Student: The target is a putative serine/threonine protein kinase from Marseilleviridae.

Target sequence: MNSIIKVEAEGKTHIFRGKDDVQVQCKLDDWVDHKVQLLYPSTKQGEFVKVSRAYGTEEKPLEVEFYEHLKGTGLTPRLLRYGDVFCFRTIYEESGLVLDNKYCYFATELFGKSLEQLFGPSKCMVSSEELKKDKKKFDETFPPSKFPEEIRSGIRQIIARLSAMKVNHQDFHTGNILMDKYGTMKVIDFEVAELL

Starting minibinder: SFKEKAFRYLFLAAEHGLKTLYVLIKDGEAEVEHNPDISDRAENLINLLVKAAKKESAKTGKDVEIELKVEEGILKKLKIIA

Every structure and every verdict on binding here comes from prediction rather than measurement.

How do the binder changes Y9->I and L78->V alter recognition of the target?

Tutor: Predicted recognition worsens sharply. Binder Y9 originally rests against target V192, and binder L78 against target L97. Both replacements are smaller and branch near the backbone, so they may not reach those partners. The variant has no reliable pose to confirm this, and the starting design stays.

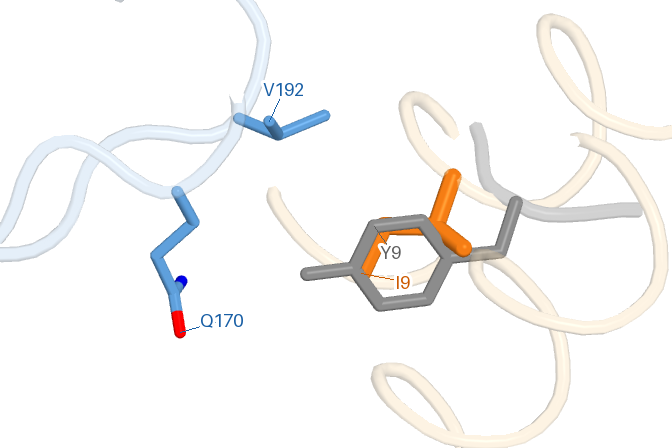
Y9->I near target Q170 and V192, with the old side chain gray, the new one orange and target residues blue. The close-ups each come from a single predicted structure, whose polar contacts are dashed; some don't hold up in repeat predictions, and the text doesn't count them.

Student: What do R8->E and L75->R do to the strength of the complex?

Tutor: They are predicted to weaken it greatly. Binder R8 lies against target Y55 and L62 and forms a salt bridge with target E58, while binder L75 meets target Y92. Glutamate could repel E58, and arginine brings charge to a hydrophobic contact, but without a dependable pose both explanations are inferences.

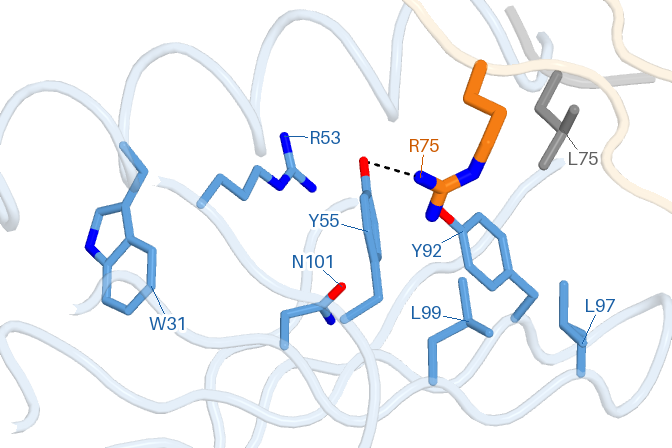
L75->R with target residues including Y92, L97 and L99.

Student: Which direction does binding move with R8->E and I74->V?

Tutor: Steeply downward in the prediction, again with no trustworthy pose. Binder I74 has no steady target contact to lose. Suspicion therefore falls on the charge reversal shared with the previous step, although R8->E is never tested alone.

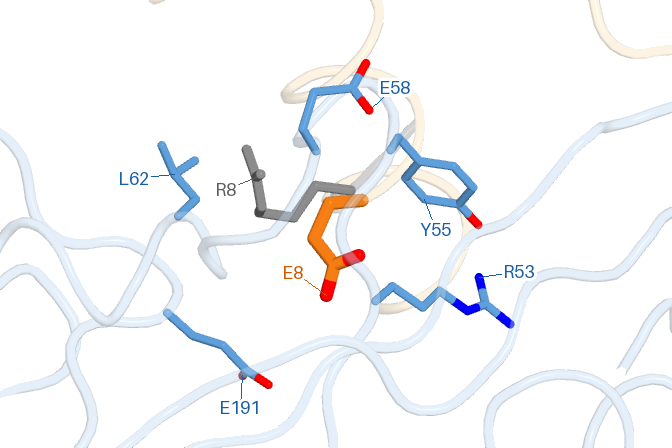
R8->E beside target Y55, E58 and L62.

Student: How do V70->R and L75->V affect affinity?

Tutor: Predicted affinity increases, making this the best design so far. Binder V70 has no steady partner, whereas R70 grazes target D29 and W31, and the smaller V75 keeps the contact with target Y92. As the pose shifts, binder E4 meets target Y55, and binder L78 gains contact with target Y92 and a backbone hydrogen bond to target S95. The benefit may come from this repositioning, but neither change can be credited alone. Both carry forward.

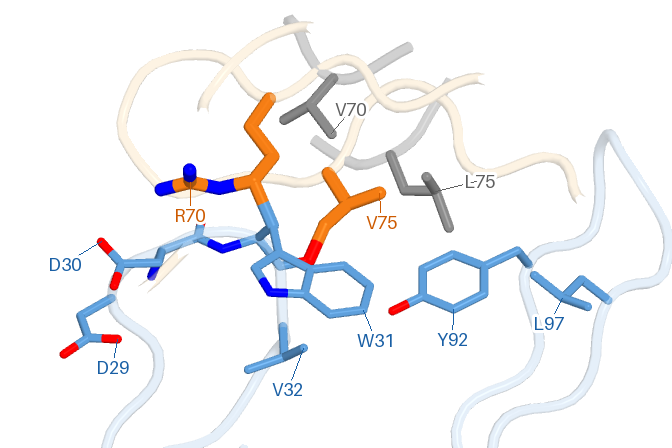
L75->V and V70->R with target D29, W31, Y92 and L97.

Student: Is binding preserved with R41->W and V75->I?

Tutor: No, predicted binding is greatly reduced. Binder R41 touches target M125 and pairs with target D171. Tryptophan covers target C124 and M125 but cannot replace the salt bridge, a plausible cost. Binder I75 still meets target Y92, yet the pose moves and binder L78 loses both its new contacts. Added contacts from binder I74 to target Y92 and binder K76 to target E94 apparently do not compensate.

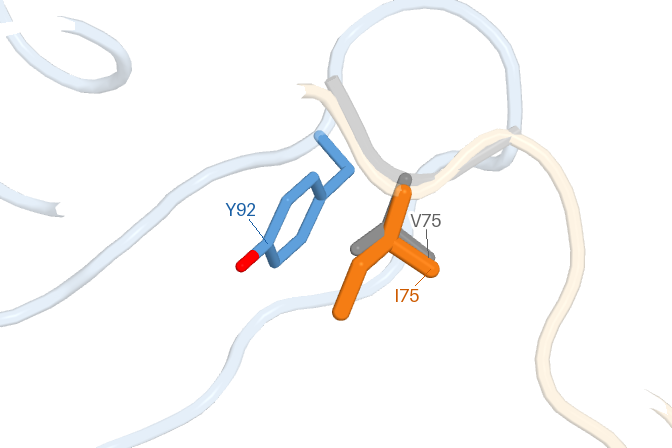
V75->I beside target Y92, with the old binder laid onto the new pose.

Student: How do F11->V and G73->N alter recognition?

Tutor: Modelled recognition worsens. The ring of binder F11 lies against target W31, R53 and Y55, and valine loses Y55. In a binder loop, N73 settles against target D30, where glycine only skims target D29 and V32. The shifted pose also separates binder R8 from target Y55 and E58, and breaks binder E4's hydrogen bond to the target T57 backbone, suggesting a loosened first helix.

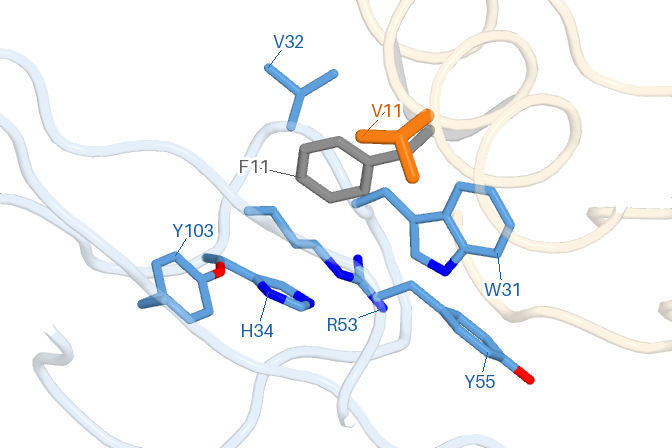
F11->V near target W31, R53 and Y55.

Student: What do E4->L and I74->V do to the strength of the complex?

Tutor: The computed complex is much weaker. Binder E4 hydrogen-bonds to both the side chain and backbone of target T57. Leucine's side chain can do neither, and it keeps only the contact with target Y55. Binder V74 reaches target Y92, but binder R8 loses its bridge to target E58, and binder L78 its bond to target S95.

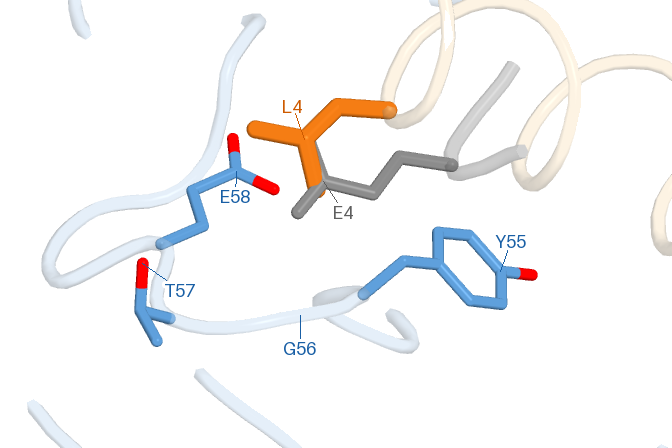
E4->L alongside target Y55, G56, T57 and E58.

Student: Which way does binding move with E4->D and F7->L?

Tutor: Predicted binding moves upward, and both changes join the best design so far. Binder D4 keeps both hydrogen bonds to target T57 with a shorter side chain, though it remains near the like charge of target E58. Binder L7 retains target Y55 but gives up phenylalanine's contacts with target L97 and L99. Smaller residues may seat the first helix more comfortably, but the contacts do not clearly explain the gain.

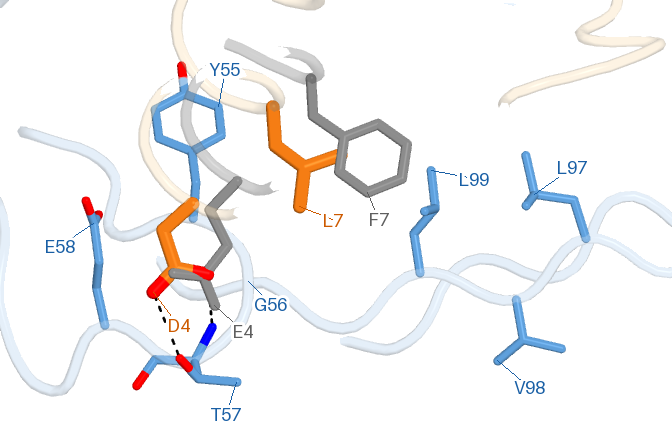
E4->D and F7->L with target Y55, T57, E58, L97 and L99.

Student: On this new background, how do F11->V and G73->N affect affinity?

Tutor: Expected affinity decreases steeply. Binder F11 now spans target Y55 and L99, and valine reaches only Y55. Binder G73 now shares a backbone hydrogen bond with target D21, which vanishes with asparagine, perhaps because the loop needs glycine's flexibility. This pair fares badly on both backgrounds, but its effects cannot be separated.

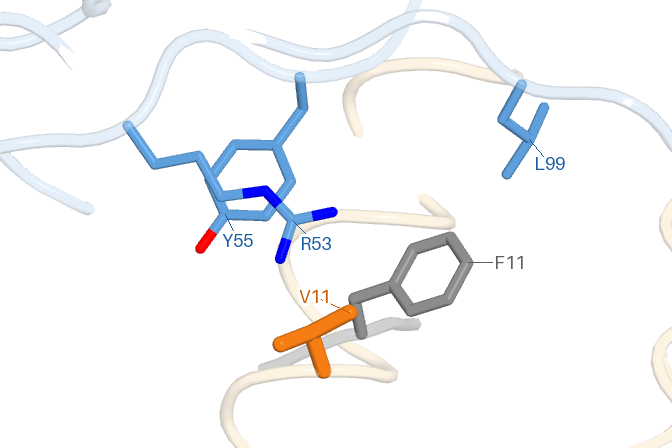
F11->V near target R53, Y55 and L99.

Student: Is binding preserved with L7->E and I74->E?

Tutor: Yes, predicted binding is essentially preserved. Binder position 7 trades contact with target Y55 for a hydrogen bond to the backbone of target G56. Binder E74 leans on target Y92, which isoleucine only brushes. Both sites seem tolerant of charge, unless the effects cancel. Neither change is kept.

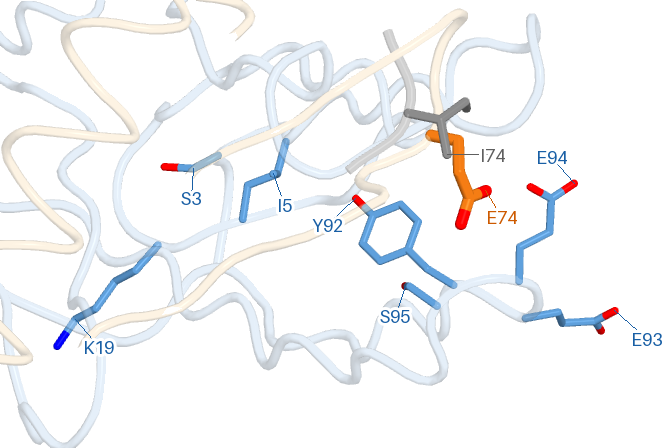
I74->E near target S3, Y92 and E94.

Student: How do D4->L and K5->S alter recognition?

Tutor: Predicted recognition becomes far worse. In a shifted pose, binder L4 touches target Y55 and E58 but lacks aspartate's hydrogen bonds to target T57. Binder K5 has only a glancing contact with target E194, which serine loses. The missing hydrogen bonds seem the likelier cause, echoing E4->L.

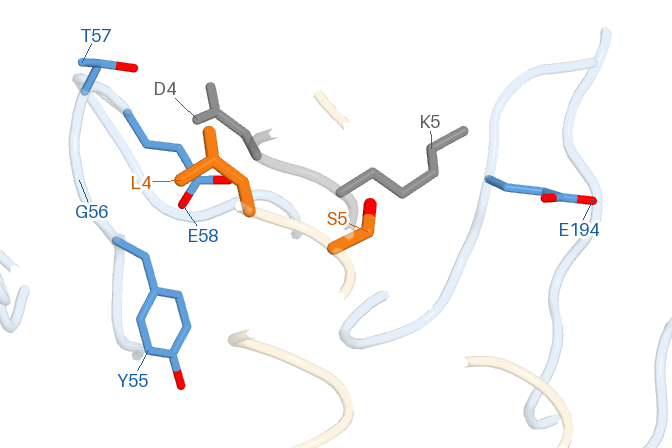
D4->L and K5->S with target Y55, T57, E58 and E194.

Student: What do L45->G and G73->I do to the strength of the complex?

Tutor: They weaken the modelled complex severely. Binder L45 sits against target M125, whereas glycine hardly reaches it and may also destabilise the second helix. Binder I73 contacts target V22 in place of the backbone bond to target D21. The binder shifts, pulling its D4 off target G56 and E58 and its L12 off target E191.

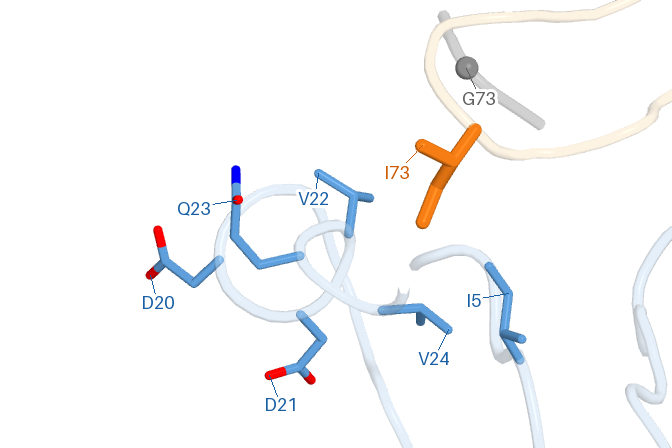
G73->I beside target D20, D21 and V22.

Student: Which direction does binding move with E33->K and R41->K?

Tutor: Predicted binding stays about flat. Binder position 33 has no steady target contact with either residue. Binder K41 keeps both the contact with target M125 and the salt bridge to target D171. Set beside the tryptophan variant, this suggests that a long, positive side chain is what matters there. The best design so far stands.

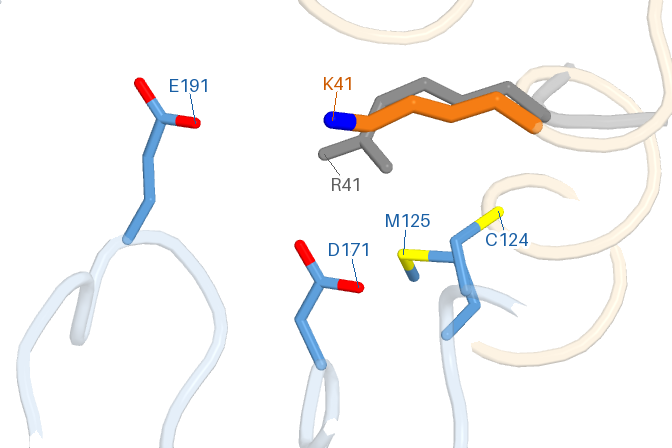
R41->K near target M125 and D171.

Student: What is the effect of R8->N and R70->Y on affinity?

Tutor: Computed affinity decreases greatly. Binder N8 is short and neutral, so it loses arginine's hold on target Y55 and E58 and merely skims target L62 and E191. Binder R70 pairs with target D21 in the best design so far, while tyrosine finds no steady partner. The pose also moves, bringing binder I74 onto target Y92 but breaking binder D4's bonds to target T57. Either lost charge could contribute.

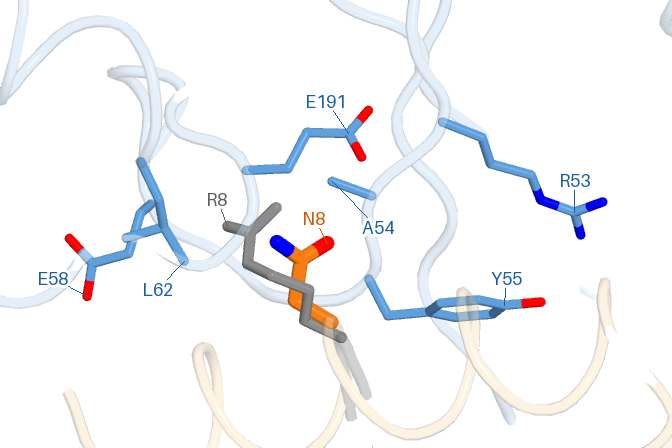
R8->N with target Y55, E58, L62 and E191.

Student: Is binding preserved with D4->H and L78->I?

Tutor: No, it is predicted to fall substantially. Binder H4 still hydrogen-bonds to the side chain of target T57, but loses the bond to its backbone and the contact with target G56. Binder I78 meets target L97 as leucine does. That points tentatively to position 4, where a carboxylate may fit the target loop better than a ring.

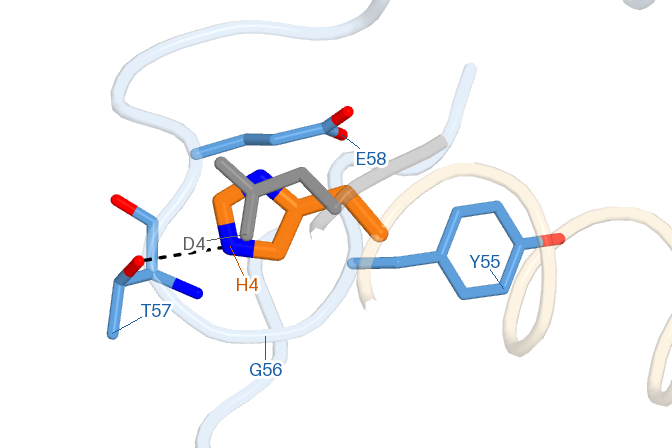
D4->H beside target G56, T57 and E58.

Student: How do L7->H and L12->F alter recognition?

Tutor: Predicted recognition worsens greatly. Binder H7 loses leucine's contact with target Y55 and, unlike the earlier glutamate, gains no hydrogen bond in return. Binder F12 keeps target E191 and adds target V192, so extra contact is no guarantee of improvement. The cost could lie in the disengaged position 7, the bulkier position 12, or both.

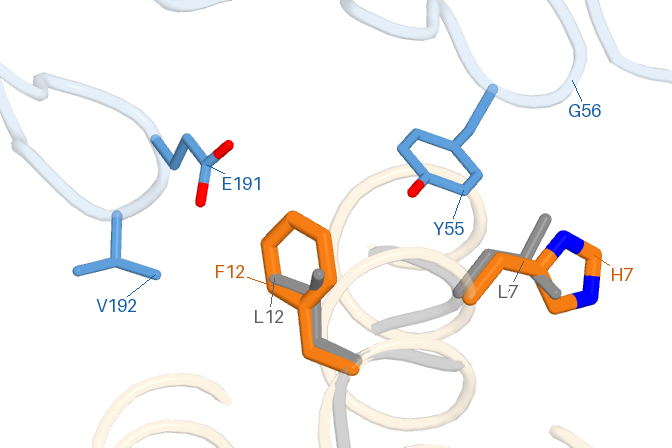
L12->F and L7->H with target Y55, G56, E191 and V192.

Student: Which design comes out best overall?

Tutor: The one carrying E4->D, F7->L, V70->R and L75->V. It is predicted to bind far better than the start, with a confidently modelled interface.

Its sequence: SFKDKALRYLFLAAEHGLKTLYVLIKDGEAEVEHNPDISDRAENLINLLVKAAKKESAKTGKDVEIELKREEGIVKKLKIIA

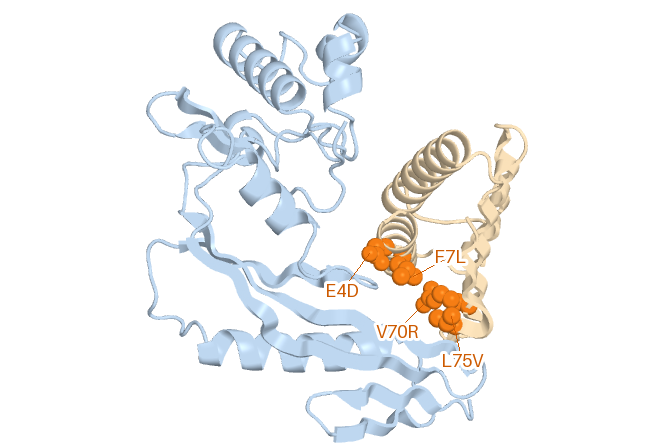
The whole final complex, with the target pale blue, the binder pale orange and side chains that differ from the start as orange spheres.

Student: What does this target want from a binder?

Tutor: On the binder's first helix, the predictions favor a carboxylate at position 4 to hydrogen-bond with target T57, arginine at 8 for target E58, and an aromatic ring at 11 across target Y55 and L99. Leucine at 7 meets target Y55, though glutamate appears tolerable, while binder Y9 and L12 cover target V192 and E191.

On the second helix, they favor arginine or lysine at 41 for target D171, with binder N44, L45 and L48 gathered around target M125. Further along, binder R70 and G73 hold target D21, the aliphatic V75 and L78 cover the target's Y92 and L97 patch, and binder K76 pairs with target E94.

They disfavor leucine or histidine at 4, losing the positive charge at 8 or 41, shrinking 9, 11 or 45, and adding a side chain at 73. Because the changes come in pairs, each preference for a single position remains an inference.